The target is the rRNA maturation RNase YbeY from a Lentisphaerota bacterium.

Target sequence: MRNALRTGPANGNIGPAMRISVLNRQKCLRLQPDFLKKLSAFFASLPGLSGRLPPSLAIVLVDHRGMIRLQANARDEQDATDVLCFPYRRVPGEPPDEATADIIINVERAAAVAARSGTGAIREIALYLAHALDHLGGGRDSSPAGRRLMRSRELRWLRKACRAGLLQDRDRR

Starting minibinder: MTEEEKRAEARRAAERIIAVLEEEIGWVDEPRHREIIMRKYLILRAQGISIEEAIDIVLDAMLNSERYRN

Structure prediction before any mutation:
């Protein structure tokens, strides 16, 4: 018997689903309930990231004060960053399918940048997420060339998310 | 040792580990993170590694993870 519906995911490069939790610790901006989960899963399916990310991920949304509290050696409080990323190392004997990472997003920073630049805060948050995932996937920005390459592919990932209906196009209001 | 006793031991170890992580790197203590720490601890204990050594290994793994900032 032929079934018109496919079993499992529609795209052919979906492996086991990444387990994603979102922890909201800020009130600066209201996000759609599943926005970050859907966006992270979409980025994780892309050729540049597929198979390179930990199988589980916690995304923590903070304001400025929350970010300062989470930055180790925060002697430069006015330099609170926009995103932090912590891939946790495995212990001996630990299955690789239980590896995890945390991504900390400063939503207050995203809103402030968006207000100054006239871009959307949601797009700014998406860029912070893409940058964190790029690092988790092995991207390094220790050189100017490396930084430019990372930025270029991250912007391409955002454009793909727009075409998939997960983000608004930057040329639209 | 019973399964309940193993869990109670792991819970106490995780509390010690989380306390250090919160102080050193601003760790966010959530139930999911506690379960991950407890699992790492129990994996080591199942290999015969002592309580104190297992705590040290989990701490080392967590504290020495690479960090990326923008």
């Amino acid at each position: 018997m032929r079934n018109a519906l496919r079993t499992g995911p529609a795209n052919g490069n979906i492996g086991p689903a990444m387990r994603i939790s979102v922890l909201n610790r800020q009130k600066c901006l209201r996000l759609q309930p599943d926005f970050l989960k859907k966006l992270s899963a979409f980025f994780a399916s892309l050729p540049g990231l597929s198979g390179r990310l930990p199988p589980s991920l916690a995304i923590v949304l903070v304001d400025h004060r929350g970010m300062i509290r989470l930055q180790a050696n925060a002697r430069d409080e006015q330099d609170a960053t926009d995103v932090l990323c912590f891939p946790y190392r495995r212990v001996p004997g630990e299955p690789p399918d239980e590896a995890t990472a945390d991504i900390i997003i400063n939503v207050e920073r995203a809103a402030a940048v968006a207000a100054r630049s006239g871009t959307g805060a949601i797009r700014e948050i998406a860029l912070y997420l893409a940058h964190a995932l790029d690092h988790l996937g092995g991207g390094r920005d220790s050189s100017p060339a490396g930084r430019r390459l990372m930025r270029s592919r991250e912007l391409r990932w955002l454009r793909k998310a727009c075409r998939a209906g997960l983000l608004q196009d930057r040329d639209r209001r | 040792m019973t399964e309940e006793e193993k869990r109670a031991e792991a819970r106490r170890a995780a509390e010690r580990i989380i306390a250090v992580l919160e102080e050193e790197i601003g760790w966010v203590d959530e139930p999911r993170h506690r379960e991950i720490i407890m699992r790492k601890y129990l994996i080591l204990r199942a290999q015969g590694i002592s309580i104190e050594e297992a705590i040290d290994i989990v701490l080392d793994a967590m504290l020495n993870s690479e960090r990326y900032r923008n």

All structures and changes in binding described here come from computation, not from measurement.

## Round 1

The binder takes H33Q, I43F, V58I and E66L. In helix 2, His33 rests on target Ala58 and hydrogen-bonds to Asp102, while Ile43 lies against target Gly93 and Glu94. Val58 in helix 3 grazes target Val91, and Glu66 in the C-terminal tail pairs with target Arg140.

Computed binding goes down, so the starting design remains the running best. Phe43 extends to target Pro95, but Gln33 and Leu66 lose their polar partners. Giving up the Asp102 bond may be part of the cost.

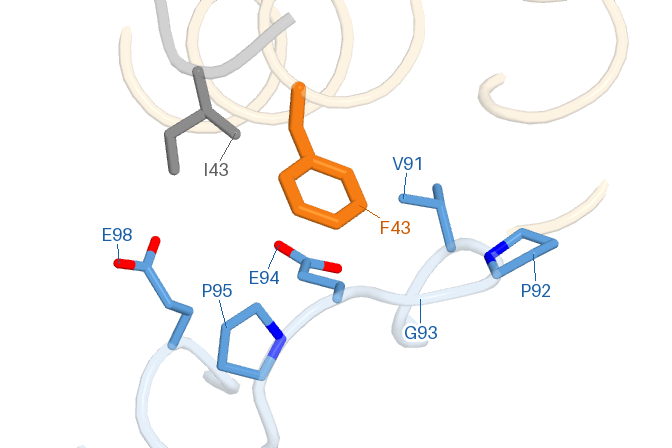
I43F beside target Gly93, Glu94 and Pro95, with the old side chain gray, the new one orange and target residues blue. Dashes in these pictures mark polar contacts in a single prediction; some don't hold up in repeat predictions, and the text doesn't count them.

## Round 2

Next come R32F, S65V and R69S. Arg32 in helix 2 hydrogen-bonds to target Ser56 and Thr100. In the tail, Ser65 bonds to the target backbone at Pro87 and Arg89, and Arg69 leans on target Thr81.

Predicted binding is essentially unchanged, and nothing is kept. Phe32 rests on target Ala58, Val65 meets Leu84 and Phe86, and the tail makes new backbone bonds to Cys85 and His131, perhaps offsetting the lost ones.

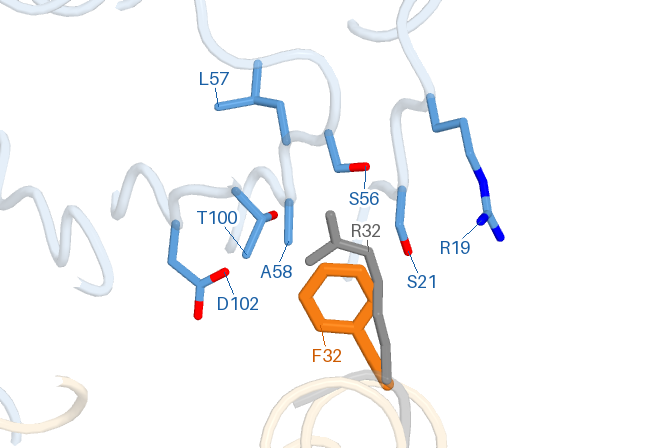
R32F near target Ser56, Ala58 and Thr100.

## Round 3

I36M changes a helix 2 residue lying on target Thr100, and E66P replaces the tail's salt-bridge partner for target Arg140.

The pair is computed to be favorable and becomes the running best. Met36 spans target Thr100 and Tyr88, while Pro66 settles against Arg89. The longer methionine probably covers more surface, and proline may stiffen the tail. The salt bridge appears dispensable.

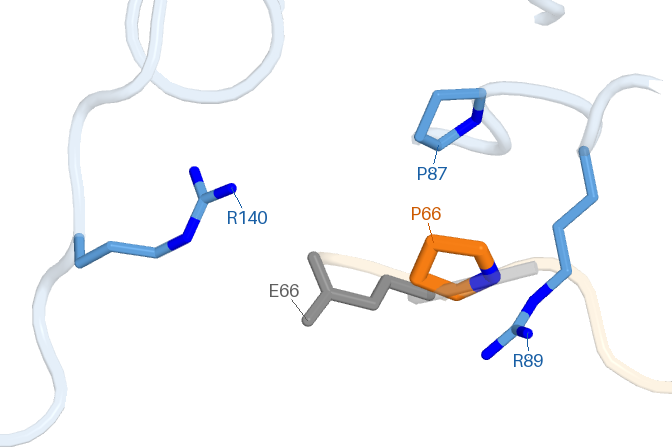
E66P with target Pro87, Arg89 and Arg140.

## Round 4

This round combines E24N, R39H, K40M and R69H. Glu24 in helix 1 and Arg69 only brush the target. In helix 2, Arg39 pairs with target Glu98, while Lys40 lies along target Val91, pairs with Glu94 and bonds to the Arg89 backbone.

The modelled interaction gets much weaker, and no reliable placement emerges. Removing positive charges that face the target's acidic loop is a plausible cause, though the mutations cannot be separated.

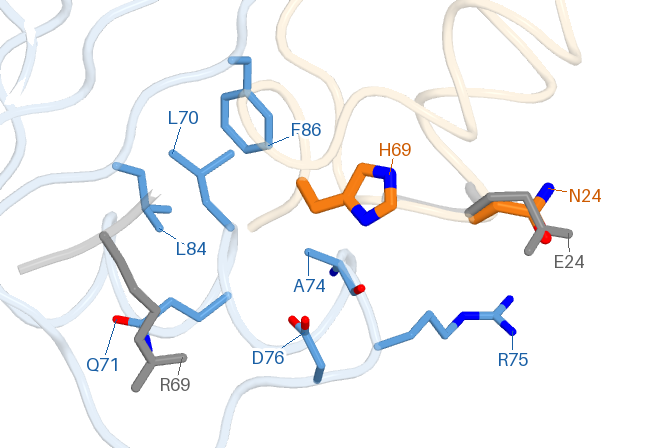
R69H and E24N laid onto the earlier pose, near target Leu70, Gln71 and Leu84.

## Round 5

M36S and Y68V both shrink side chains. Met36 covers target Tyr88 and Thr100. Tyr68 in the tail contacts target Pro87, His135 and Arg140, and pairs backbone to backbone with Cys85.

Predicted binding is reduced. Ser36 hardly reaches Thr100. Val68 still touches Cys85 and His135, but its backbone pairing goes, as does that of binder Asn70 with target Val83. Thinner packing and a loosened tail could both contribute.

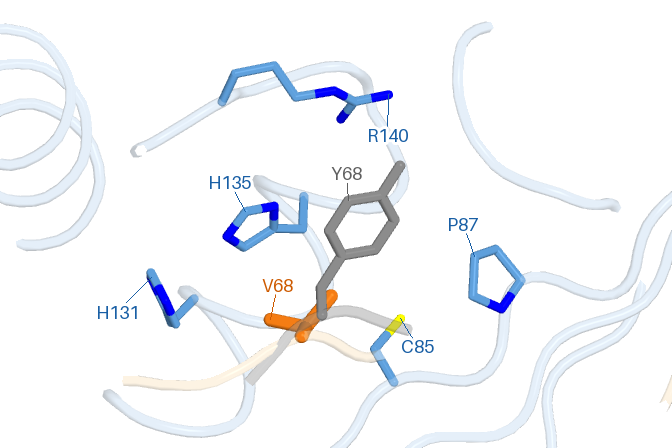
Y68V with target Cys85, Pro87 and His135.

## Round 6

M36F, S65Y, Y68H and R69M revisit Met36, over target Tyr88 and Thr100, and the tail. There Ser65 bonds to the target's Arg89 backbone, Tyr68 pairs with Cys85, and Arg69 is loosely placed.

The set is computed to be unfavorable. Phe36 keeps the methionine's partners, and Tyr65 and His68 touch target Pro87, but the tail's bonds to Arg89, Cys85 and Val83 disappear. That points more to the tail than to position 36.

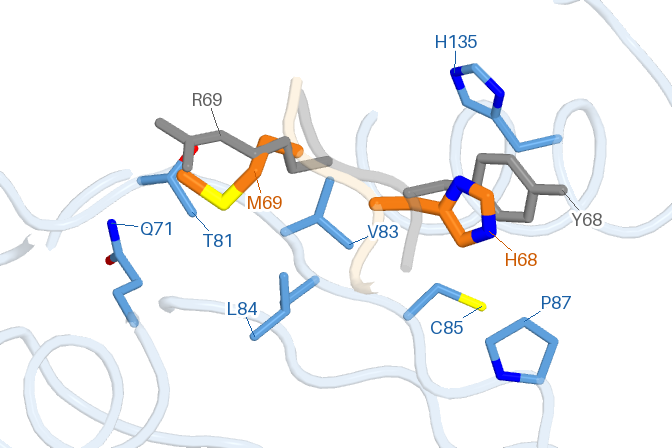
R69M and Y68H near target Val83, Cys85 and Pro87.

## Round 7

The mutations are E24W, K40L and R67T. Glu24 skims target Asn73, Lys40 bonds to target Glu94 and the Arg89 backbone, and Arg67 in the tail lies on target Phe86.

Computed binding goes down sharply, and the binder shifts. Trp24 finds no lasting partner, and Thr67 moves to target Leu84. Leu40 still touches target Val91 and Glu94 but cannot make lysine's polar bonds, suggesting that a greasy chain alone is insufficient here.

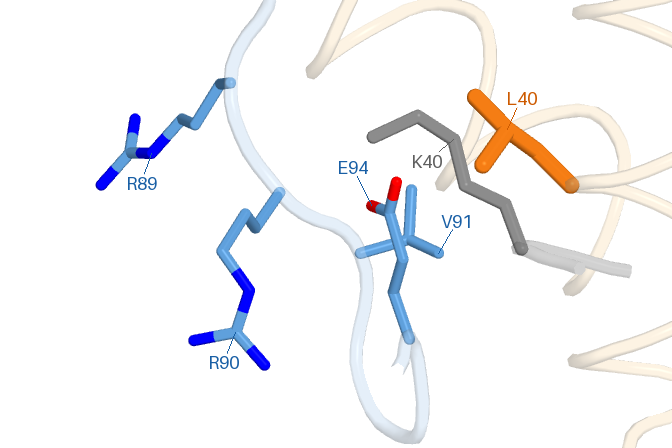
K40L among target Arg89, Val91 and Glu94.

## Round 8

W27N replaces a tryptophan, in the loop after helix 1, that rests on target Tyr88. Q47V replaces a helix 2 glutamine bonded to the backbone of target Pro92.

Predicted binding is greatly reduced. The binder docks differently, with Val47 at target Arg25 and Val62, and Asn27 making no stable contact. Losing both the cover on Tyr88 and the polar tether probably undermines the original arrangement.

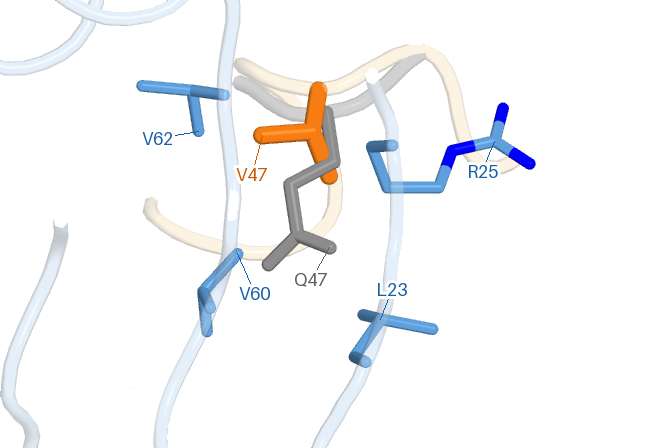
Q47V near target Arg25 and Val62, with the old binder laid onto the new pose.

## Round 9

Here the binder takes E15A, W27M, V28P and R69Q. Glu15 in helix 1 has no stable partner, Trp27 and Val28 touch target Tyr88 and Leu70 respectively, and Arg69 makes only glancing contacts.

The modelled interaction gets stronger, giving a new running best. Met27 retains Tyr88, and Pro28 only grazes Leu70. Gln69 settles on target Leu84, and binder Asn70 gains a backbone bond to target Thr81. A better-seated tail or a stiffer loop could explain the gain.

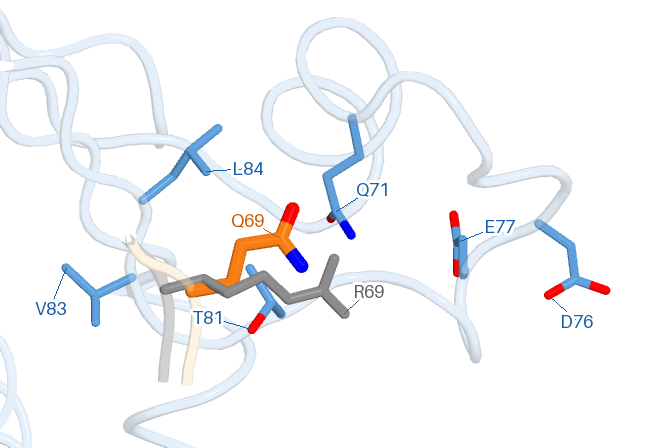
R69Q near target Thr81, Val83 and Leu84.

## Round 10

L44M alters a helix 2 contact with target Val91 and Pro92, A61G a helix 3 residue skimming Arg89 and Val91, and P66I the proline against target Pro87 and Arg89.

Computed binding holds about level, and the running best stays. Met44 keeps the leucine's partners, while Ile66 makes little contact. Gly61 pairs with the target's Arg89 backbone as binder Asn64 and Ser65 release that residue, possibly an even trade.

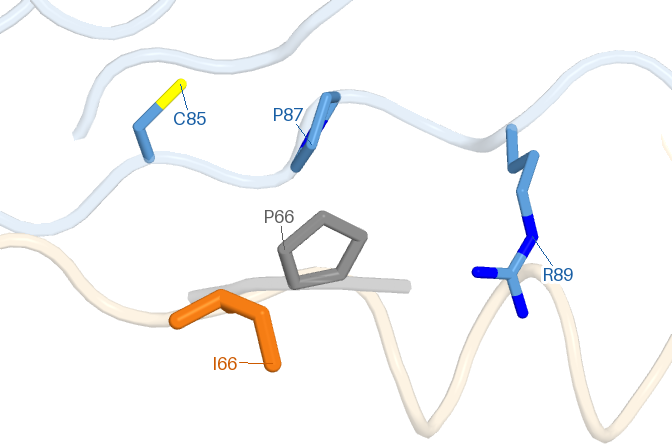
P66I beside target Cys85, Pro87 and Arg89.

## Round 11

M36W, R67I and Y68G replace Met36 on target Tyr88, Arg67 on target Phe86, and Tyr68, which pairs with target Cys85 and covers Pro87 and His135.

These are computed to be strongly unfavorable. Trp36 and Ile67 keep their predecessors' partners and add others, but Gly68 loses the backbone pairing and nearly all packing. Glycine offers no side chain and more flexibility, so it likely loosens the tail.

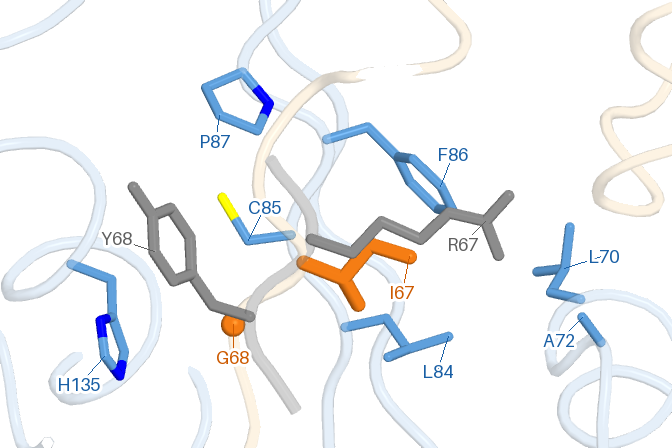
Y68G and R67I along target Leu84, Cys85, Phe86 and Pro87.

## Round 12

This round makes M27L, L44M, A61M and N70E. Met27 touches target Tyr88, Leu44 lies on target Val91 and Pro92, and Ala61 sits just off that loop. The terminal Asn70 bonds to target Thr81 and Asp82.

Predicted binding is severely reduced, with no trustworthy complex to inspect. Met44 seemed tolerated earlier. Crowding at position 61 or a glutamate beside Asp82 might be responsible, but this is conjecture.

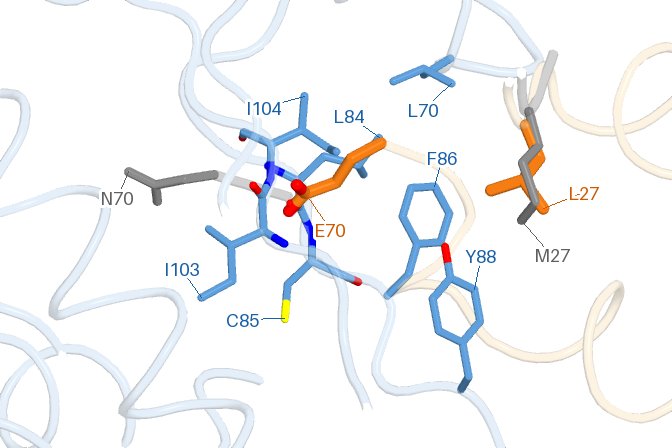
N70E and M27L laid onto the earlier pose, near target Leu84, Phe86 and Tyr88.

## Round 13

Next are R32P, I55E and Y68I. Arg32 pairs with target Asp102 but also lies near the like-charged Arg25. Ile55 in helix 3 has no stable target contact. Tyr68 holds target Cys85, Pro87, His135 and Arg140.

Computed binding goes up, and this becomes the running best. Ile68 gives up Arg140 but preserves the Cys85 pairing and the packing on Pro87 and His135, so an aromatic ring seems unnecessary. Pro32 barely meets the target and Glu55 stays clear, while binder Pro28 and Glu30 settle on target Val60 and Leu23. Relief of charge repulsion may help.

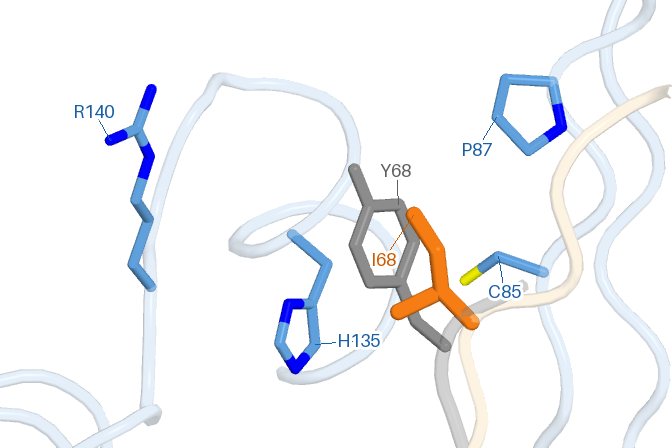
Y68I with target Cys85, Pro87, His135 and Arg140.

## Round 14

The binder takes G26V, P28Q, R39H and S65Q. In its first loop, Gly26 skims target Arg69 and Leu70, and Pro28 rests on target Val60. Arg39 lies against target Glu98, and Ser65 bonds to the target's Arg89 backbone.

The modelled interaction gets far weaker. Val26 reaches Arg69, Gln28 bonds to target Arg25, and His39 bonds to Glu98, but Gln65 loses the serine's bond. Replacing glycine and proline may distort the loop, though the contacts alone hardly explain so large a drop.

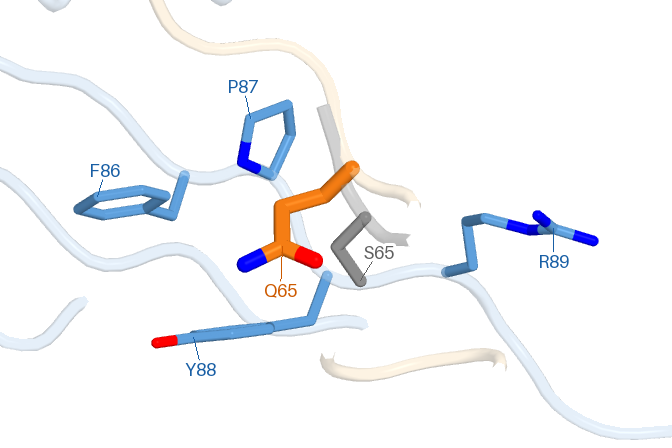
S65Q beside target Phe86, Tyr88 and Arg89.

## Round 15

R39I, I43M and L44F change the helix 2 face lying along the target loop from Val91 to Glu98. R67L changes the tail residue on target Ala72 and Phe86.

The combination is computed to be highly unfavorable and yields no dependable binding mode. Reshaping neighboring side chains may spoil the fit to the loop, and both arginines lose their charge, but no single cause stands out.

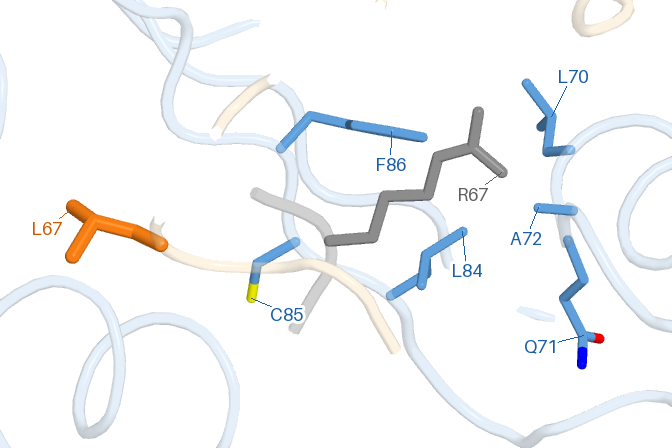
R67L laid onto the earlier pose, near target Ala72 and Phe86.

## Round 16

M36R, Q47D and S65R each introduce a charge. Met36 covers target Tyr88 and Thr100, while Gln47 and Ser65 bond to the target backbone at Pro92 and Arg89.

Predicted binding is markedly reduced. Arg36 gains a salt bridge with target Asp102 but leaves Tyr88, which Arg65 now hydrogen-bonds. Both bonds to the backbone at Pro92 and Arg89 vanish; aspartate is shorter than glutamine and cannot donate to a carbonyl. The new polar contacts apparently fail to compensate.

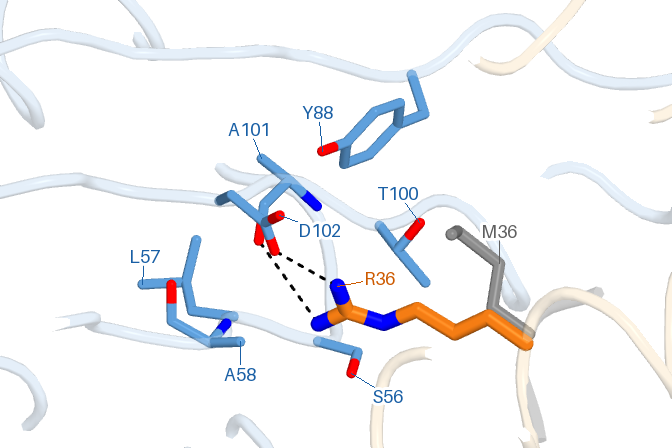
M36R among target Tyr88, Thr100, Ala101 and Asp102.

## Round 17

A19P and E22Q lie in helix 1, where neither original residue has a stable target contact.

Computed binding goes down. The new residues also stay off the target, yet binder Pro28 leaves target Val60 and binder Arg67 leaves target Ala72. Proline within a helix breaks its hydrogen bonding, so an indirect structural effect is plausible.

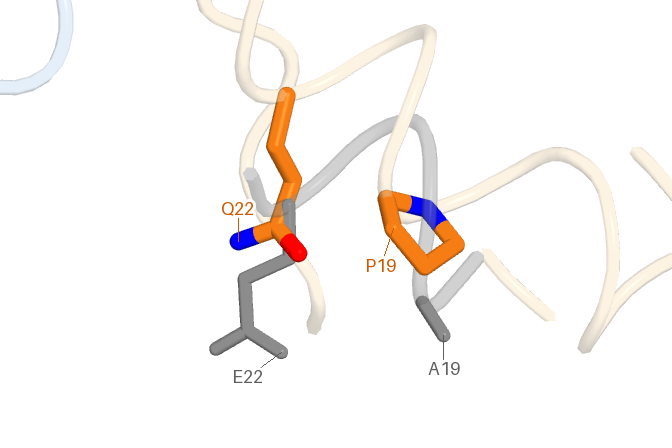
A19P and E22Q, with no target residue close enough to draw.

## Round 18

S65V, P66E and Q69K all fall in the tail. Ser65 touches target Tyr88 and bonds to the Arg89 backbone, Pro66 rests on target Pro87, and Gln69 lightly brushes the region around target Val83.

The modelled interaction gets considerably weaker. Glu66 restores the salt bridge with target Arg140, and Lys69 makes a backbone bond to target His131. However, Val65 loses the serine's contacts and binder Ile68 leaves Pro87. Val65 was part of a neutral set in round 2, so its effect probably depends on its neighbors.

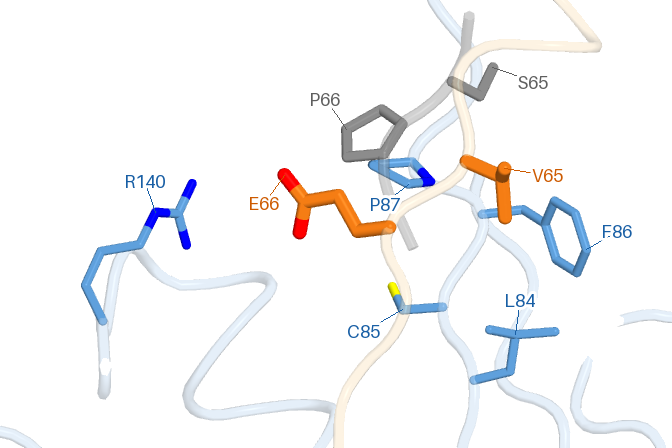
S65V and P66E near target Phe86, Pro87 and Arg140, with the old binder laid onto the new pose.

## What this target wants

The best design comes from round 13 and carries E15A, W27M, V28P, R32P, I36M, I55E, E66P, Y68I and R69Q. Its predicted binding is greatly improved over the start, and its interface is modelled with confidence.

Final sequence: MTEEEKRAEARRAAARIIAVLEEEIGMPDEPPHREMIMRKYLILRAQGISIEEAEDIVLDAMLNSPRIQN

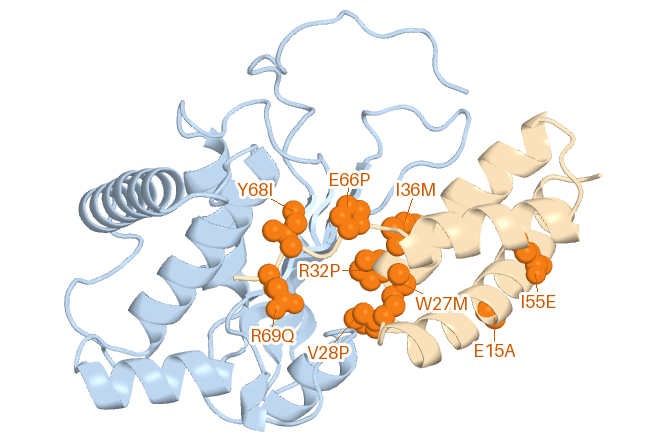
The final complex, with the target pale blue, the binder pale orange and side chains that differ from the start as orange spheres.

Because mutations came in groups, these preferences are inferences. The predictions favor a binder that holds the target's Cys85 strand and the loop following it. Along that loop, they favor binder Lys40 for its bonds to Glu94 and the Arg89 backbone, Gln47 as a donor to Pro92, and aliphatic side chains at 43, 44 and 57. Target Tyr88 is best covered by nonpolar residues such as binder Met27, Met36 and Met62. Nearby, the favored designs keep binder His33 at target Asp102, Glu30 at Arg25 and Arg39 at Glu98.

In the tail, the predictions favor a small hydrogen-bonding Ser65, Pro66, Arg67 over target Phe86, and Asn70 by target Asp82 and His131. Position 68 suits isoleucine or tyrosine, which pack on target Pro87 and His135 while preserving the backbone pairing with Cys85.

They disfavor sets that strip Lys40 or Gln47 of their bonds, put serine or arginine at 36, loosen position 68, or place proline within helix 1. A salt bridge gained at the expense of packing and bonds to the target backbone is not expected to pay off.